# Side-chain mutations in a nanobody against an HxlR family regulator

The target is an HxlR family transcriptional regulator from the Terrabacteria group.

Target sequence: MRKEPLCEEIAGEGCGLKKVLNIIGGKWKIMILCVIDNNEVARYGDLRRSVYGITNTMLAQSLKDLETDGLVCRTQYDEMPVRVEYTLTEKAKSLIPILLQLKKWGEENL

Starting nanobody, numbered sequentially along the chain: EVQLVESGGGVVQPGRSLRLSCAASGFTFSLNEFHWVRQAPGKGLEWIGNIDVIGDTYYNPSLKSLVTISRDDSTNTLYLQMNSLRAEDTAIYYCARIDYDDPNYYDYQFTSWGKGTLVTVSS

Predicted complex (target, then binder):
């Protein structure tokens, strides 16, 4: 039996679960992280093709949010044409094992 | 018909500013990422920067303090503001687009280009 509640205050700013939902919540962000992790590096076009149903606007906004929250690193190479690559930060890599547990739970229960 | 038409080029004195425009038609402007590229006489193509579908801009680091890219989705127009122009900024300036939903899109390729506008910085 769990002796400690998952969140002592549902609206509290200190709840780690709420913090996680604020940065990877929604329909697209977890899938984007998975595609980047699967390929180790991804380009915008790769993500656009791999995340089924995402629009260009939602992809651009999701990548901006993930970069701002320190989960994705955008690297620009000044080539012609310019090359842009997305990789996971160390913070995001540490989240991947947790996402794998969620994936397993979903496969077993949903 | 898909068109990208640059304008605003011409002869300008060093130290002045210049604003280039790129009028777009024949495709959904708001769904495209836009780039500015230039080619100085006898040189290769140089990427200036881009503006994505949500309005975020990215620049060639060597030009970042000198240029600003903007888009106006209501008029289907892309802009390049250039400041403190130098003789080395003399070039043909092109606008280009990427449509990530184009079935023929692949990395390292713009979907289409304009014909360019000449900027000459001359003392």
């Amino acid at each position: 039996m769990r002796k400690e509640p998952l969140c002592e205050e549902i609206a509290g700013e200190g709840c780690g679960l709420k913090k996680v939902l604020n940065i990877i919540g929604g329909k697209w962000k977890i899938m984007i992280l998975c595609v980047i992790d699967n390929n180790e590096v991804a380009r915008y076009g790769d993500l656009r093709r791999s995340v089924y149903g995402i629009t260009n606007t939602m992809l651009a906004q999701s990548l901006k949010d993930l970069e701002t929250d320190g989960l994705v690193c955008r690297t620009q190479y000044d080539e012609m044409p310019v090359r842009v690559e997305y990789t996971l930060t160390e913070k995001a890599k540490s989240l991947i094992p947790i996402l794998l547990q969620l994936k397993k739970w979903g496969e077993e229960n949903l | 018909e898909v068109q990208l038409v640059e304008s605003g080029g011409g002869v300008v004195q060093p130290g002045r500013s210049l604003r280039l425009s790129c009028a777009a038609s024949g495709f959904t402007f708001s769904l495209n990422e836009f780039h500015w590229v230039r080619q100085a006489p006898g040189k290769g193509l140089e990427w200036i920067g881009n503006i994505d579908v949500i309005g975020d801009t990215y620049y060639n680091p060597s030009l970042k303090s000198l240029v600003t890219i903007s888009r106006d989705d209501s008029t289907n127009t892309l802009y390049l503001q250039m400041n403190s122009l130098r003789a080395e900024d003399t070039a043909i300036y092109y606008c280009a687009r990427i449509d990530y939903d184009d079935p023929n899109y692949y990395d390292y390729q713009f979907t289409s280009w304009g014909k360019g506008t000449l900027v000459t910085v001359s003392s």

All structures and binding effects here are model predictions, so experiments might show something different.

## 1. P103D and Q109D

With P103D and Q109D in place, the target is predicted to be engaged far worse than by the starting design, which remains the template. Neither CDR3 residue touches the target steadily beforehand, and the mutant cannot be placed reliably, so contacts do not explain the loss.

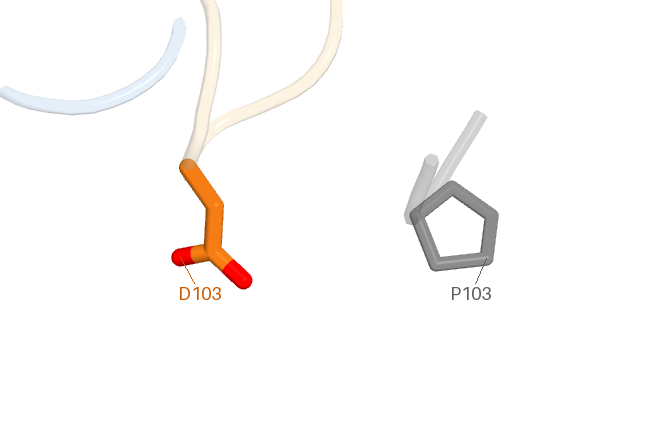
P103D is overlaid on the template's pose, with the old side chain gray and the new one orange; target residues, blue in close-ups, are too distant to appear. Dashes in these pictures mark polar contacts in a single prediction; the text goes by what most predictions agree on, which may be fewer bonds.

## 2. Y108D

The predicted verdict on Y108D is a gain. In CDR3, the tyrosine hydrogen-bonds to target R43 and rests against R43, P81 and R83. Aspartate trades these contacts for a salt bridge to R43, suggesting that negative charge suits this arginine-rich patch better than a ring. The mutant becomes the template.

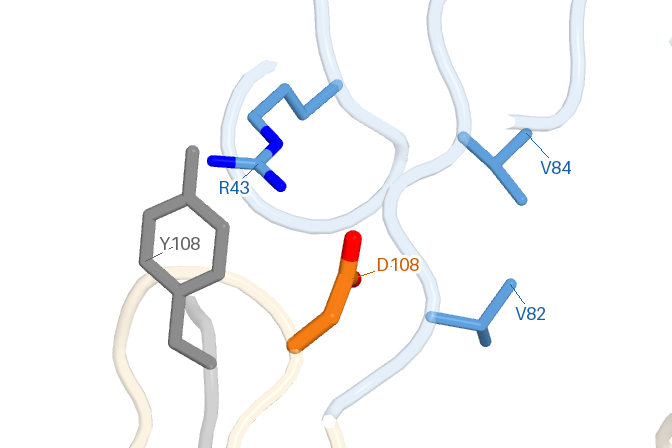
Y108D is shown in the new pose with target R43, V82 and V84.

## 3. D101T

When D101T is applied, binding is expected to weaken greatly. D101 in CDR3 forms a salt bridge with target R48 and a hydrogen bond with target N56, both in helices. Threonine only grazes them, probably because it lacks the charge and reach of a carboxylate. The template keeps D101.

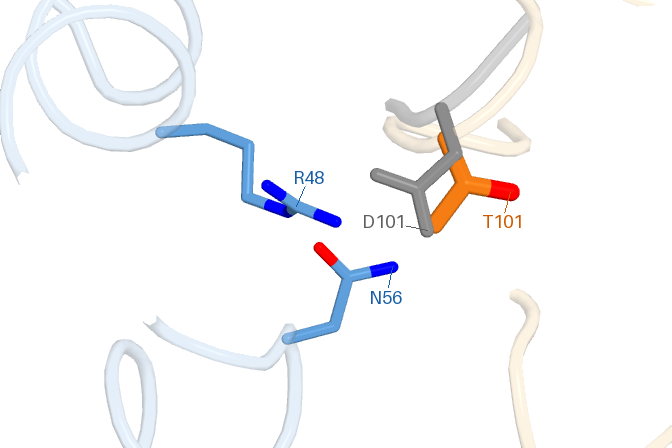
D101T is shown with target R48 and N56.

## 4. D101N and Y106T

The computed effect of D101N and Y106T on binding is detrimental, and neither is kept. Asparagine resembles aspartate in shape and hydrogen-bonds to target R48, but loses the salt bridge and the bond to target N56. Binder position 106 has no steady contact either way, making the lost charge the likelier cause.

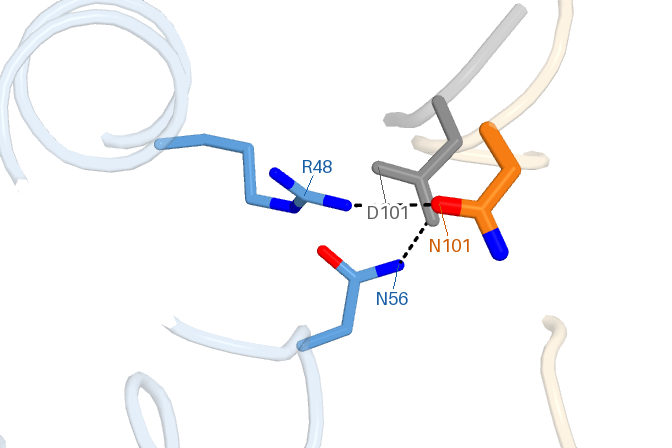
D101N is shown with target R48 and N56.

## 5. Y105I and D108Y

With Y105I and D108Y, the modelled binder appears to hold the target less tightly, so the template stands. In CDR3, Y105 lies against target G45, whereas isoleucine merely brushes target R49. Tyrosine at 108 gives up the salt bridge to target R43. This reversal of mutant 2 could explain the loss alone, despite a new backbone hydrogen bond from binder L31 to target N56.

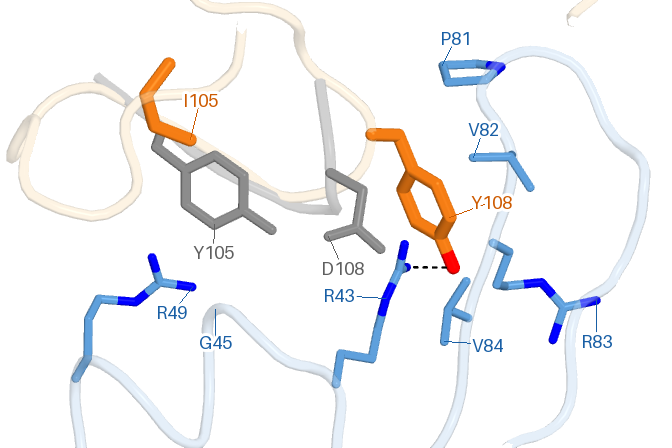
D108Y and Y105I are shown with target residues including R43, G45, R49 and R83.

## 6. I54N and Y58F

With I54N and Y58F in CDR2, predicted engagement is far worse, and both are discarded. I54 covers target T57, A60, Q61 and K64 along a helix, a surface the polar asparagine hardly reaches. F58 still leans on target R74. Lost helix packing is a plausible cause, but the missing tyrosine hydroxyl may also matter.

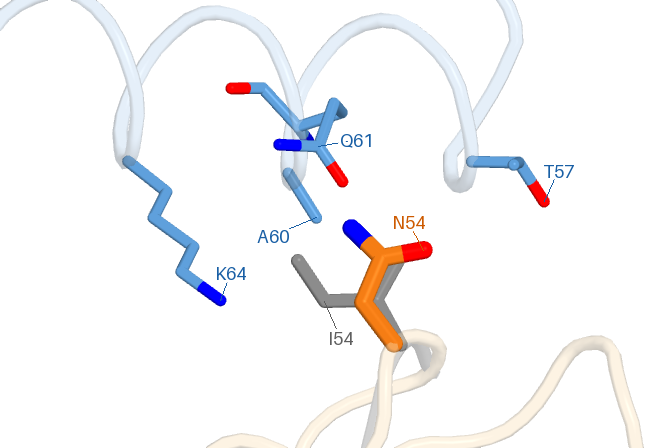
I54N is shown with target T57, A60, Q61 and K64.

## 7. Y58Q

For Y58Q, the computed verdict is a large loss. Glutamine still meets target R74, but binder Y59 loses its backbone hydrogen bond to target Q76, and binder P61 and W113 leave target D78 and M80, respectively. The ring, which the template retains, may help seat CDR2 against the target's strand.

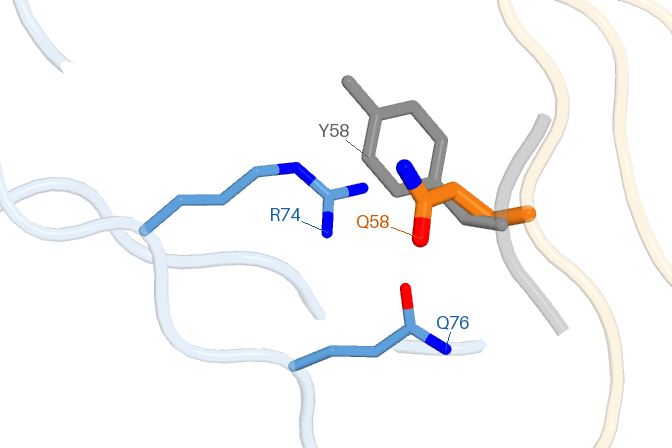
Y58Q is shown with target R74 and Q76.

## 8. I54V and D108K

When I54V and D108K are applied, binding is predicted to weaken sharply. The smaller valine keeps target T57 and A60 but loses Q61 and K64. Lysine replaces the salt bridge to target R43 with a positive charge near target R83. Reduced packing and repulsion may both contribute, and neither mutation is kept.

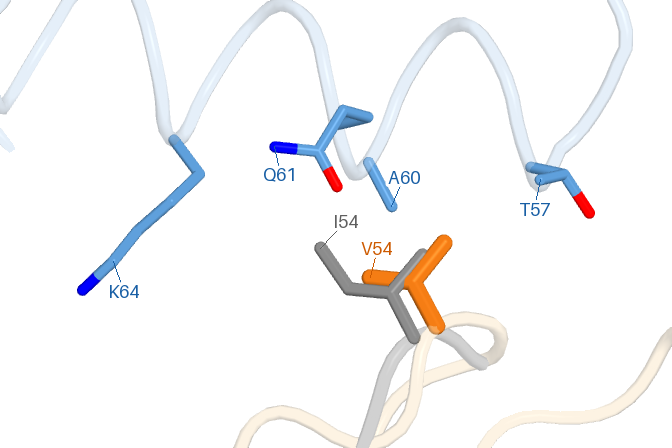
I54V is shown with target T57, A60, Q61 and K64.

## 9. D56W and D101K

The predicted effect of D56W and D101K is severely detrimental, leaving the template unchanged. D56 in CDR2 pairs with target K64, as binder D101 does with target R48. Removing both acids probably costs both salt bridges, although the mutant's pose is too uncertain to show its contacts.

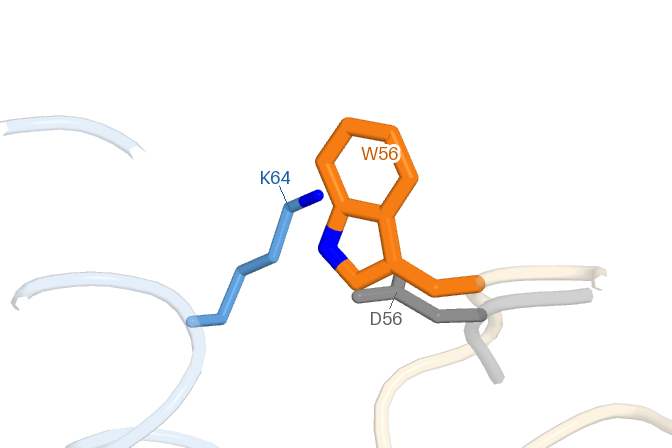
D56W is shown with target K64.

## 10. D56I and D101S

With D56I and D101S, the nanobody is predicted to bind far less tightly, and the pair is dropped. Isoleucine still touches target K64 and serine hydrogen-bonds to target R48 and N56, yet both salt bridges disappear, along with some contacts in and beside CDR2. Neutral contacts seem a poor substitute for charge pairing here.

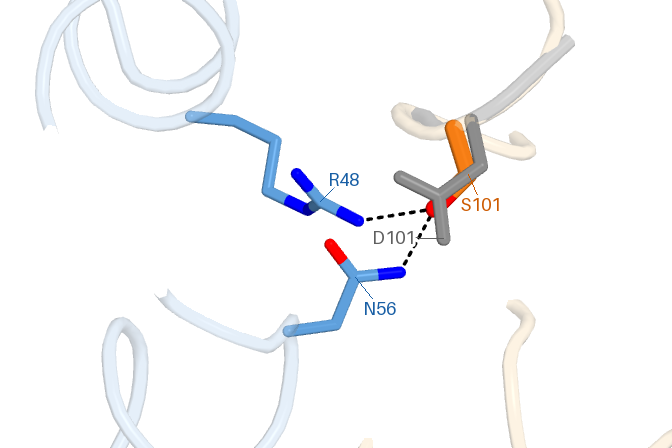
D101S is shown with target R48 and N56.

## 11. P103D and D108Y

With P103D and D108Y in place, modelled engagement is far worse, and the template stays. Binder D108 is no longer available to pair with target R43, and no dependable pose emerges. Mutant 1 shares P103D and fares similarly, hinting that proline shapes CDR3 without steadily touching the target, though neither mutant isolates it.

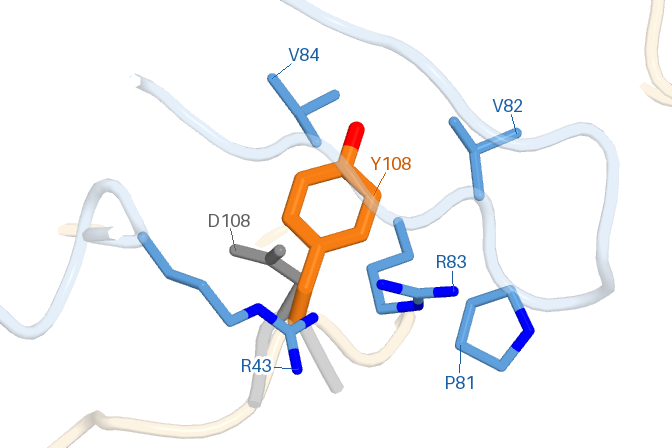
D108Y is shown with target R43 and P81 through V84.

## 12. D52N and Y106R

The predicted verdict on D52N with Y106R is a gain, and both enter the template. Neither original residue has a steady target contact. Afterwards, N52 in CDR2 only skims target A60, R106 in CDR3 still has no partner, and binder P61 and W113 lose their packing. The contacts do not account for the improvement.

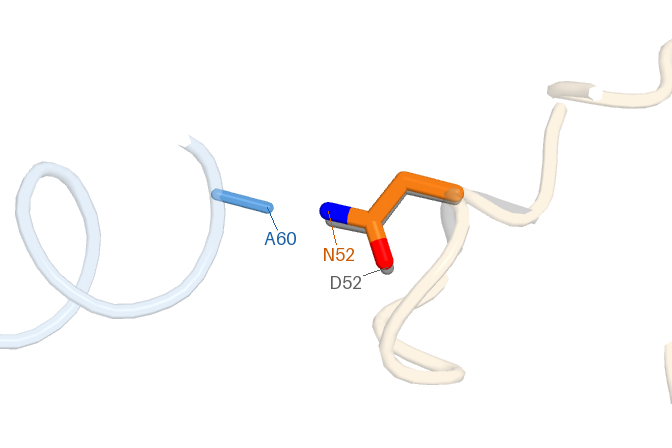
D52N is shown with target A60.

## 13. D108S and F110N

When D108S and F110N are applied, binding is expected to weaken greatly, so neither is retained. In this template, D108 only grazes target P81, while F110 covers M80 and P81 in that target loop. Neither replacement holds a contact, and the pose shifts. Loss of the hydrophobic CDR3 ring is the likelier explanation.

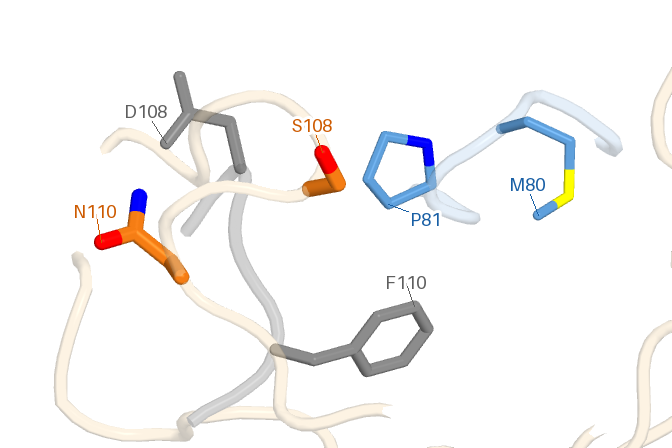
F110N and D108S are shown with target M80 and P81.

## 14. Y59K and D107R

The computed effect of Y59K and D107R is about neutral, and the template is unchanged. K59 in CDR2 preserves the backbone hydrogen bond to target Q76. In CDR3, D107 pairs with target R43 but sits near the like-charged target D46. Arginine reverses this arrangement, so attraction and repulsion may balance much as before.

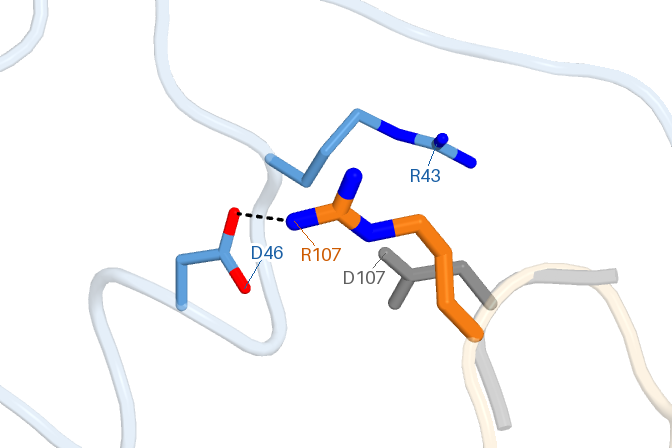
D107R is shown with target R43 and D46.

## 15. L31D and Y59I

With L31D and Y59I, the modelled binder appears to hold the target more tightly, and this mutant becomes the template. Position 31 in CDR1 makes only glancing contact with target N56 before and after, while I59 loses the backbone bond to target Q76. These contacts leave the gain unexplained.

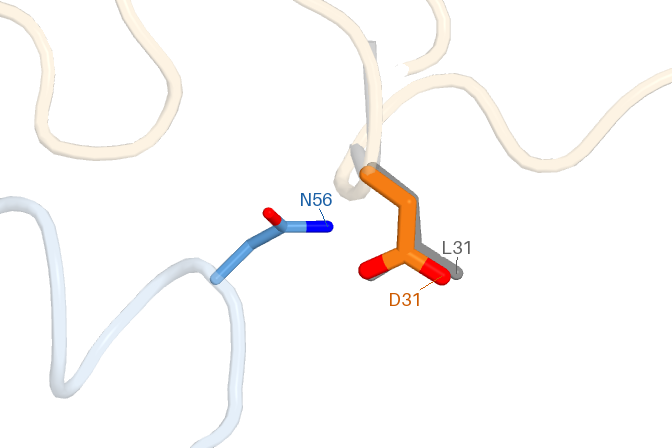
L31D is shown with target N56.

## 16. V53T and D107Y

With V53T and D107Y in place, predicted engagement is worse, and neither is adopted. T53 in CDR2 keeps target N56 and adds T57, which binder I54 relinquishes. Y107 hydrogen-bonds to target D46 but forfeits the salt bridge and backbone bond to target R43. Position 107 may prefer either charge to none, although binder D101 also loses its bond to target N56.

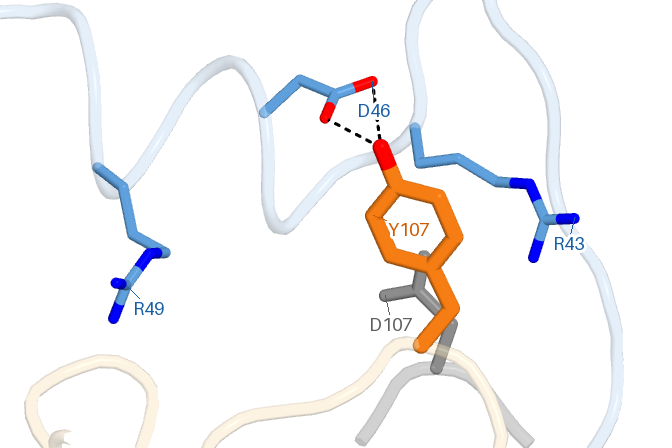
D107Y is shown with target R43, D46 and R49.

## 17. I54L and Y105D

For I54L with Y105D, the computed verdict is a large loss, and the template stands. Leucine keeps target A60 and Q61 but misses T57 and K64, suggesting that shape matters as well as hydrophobicity. Y105 rests on target G45 and R49, whereas aspartate scarcely reaches R49 despite its opposite charge. Either packing loss could be responsible.

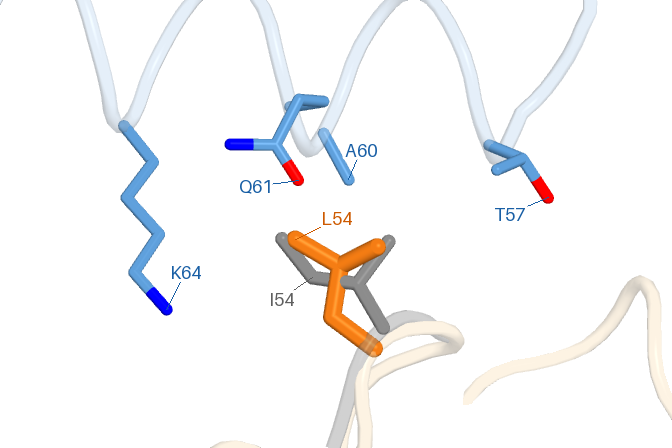
I54L is shown with target T57, A60, Q61 and K64.

## The final design and the target's preferences

Mutant 15 is the best overall. It carries L31D, D52N, Y59I, Y106R and Y108D, has a confidently modelled interface, and is predicted to bind far better than the starting design.

Final sequence: EVQLVESGGGVVQPGRSLRLSCAASGFTFSDNEFHWVRQAPGKGLEWIGNINVIGDTYINPSLKSLVTISRDDSTNTLYLQMNSLRAEDTAIYYCARIDYDDPNYRDDQFTSWGKGTLVTVSS

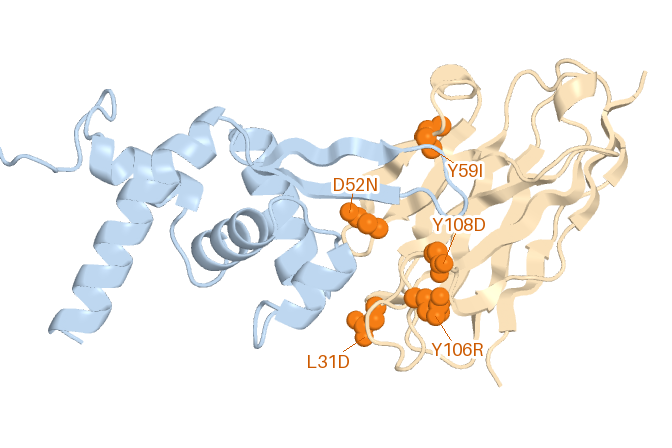
The final complex shows the target in pale blue and the binder in pale orange, with mutated side chains as orange spheres.

The predictions favor acidic binder residues facing the target's basic ones, most clearly D101 against R48 and probably D56 against K64. Near target R43, they prefer aspartate to tyrosine at 108, although its salt bridge does not persist in the final design. Position 107 seems to accept either charge.

They also favor well-fitted packing: isoleucine at 54 on the target helix from T57 to K64, tyrosine at 58 on target R74, and aromatic rings at 105 on target G45 and R49 and at 110 on target M80 and P81. Of these, only position 58 is tested alone. Binder Y100 and framework V37, L45 and W47 add packing but are never varied.

The changes to avoid, by these predictions, are neutralizing D101, trimming or reshaping the packing side chains, and probably placing positive charge at 101 or 108 or aspartate at 103.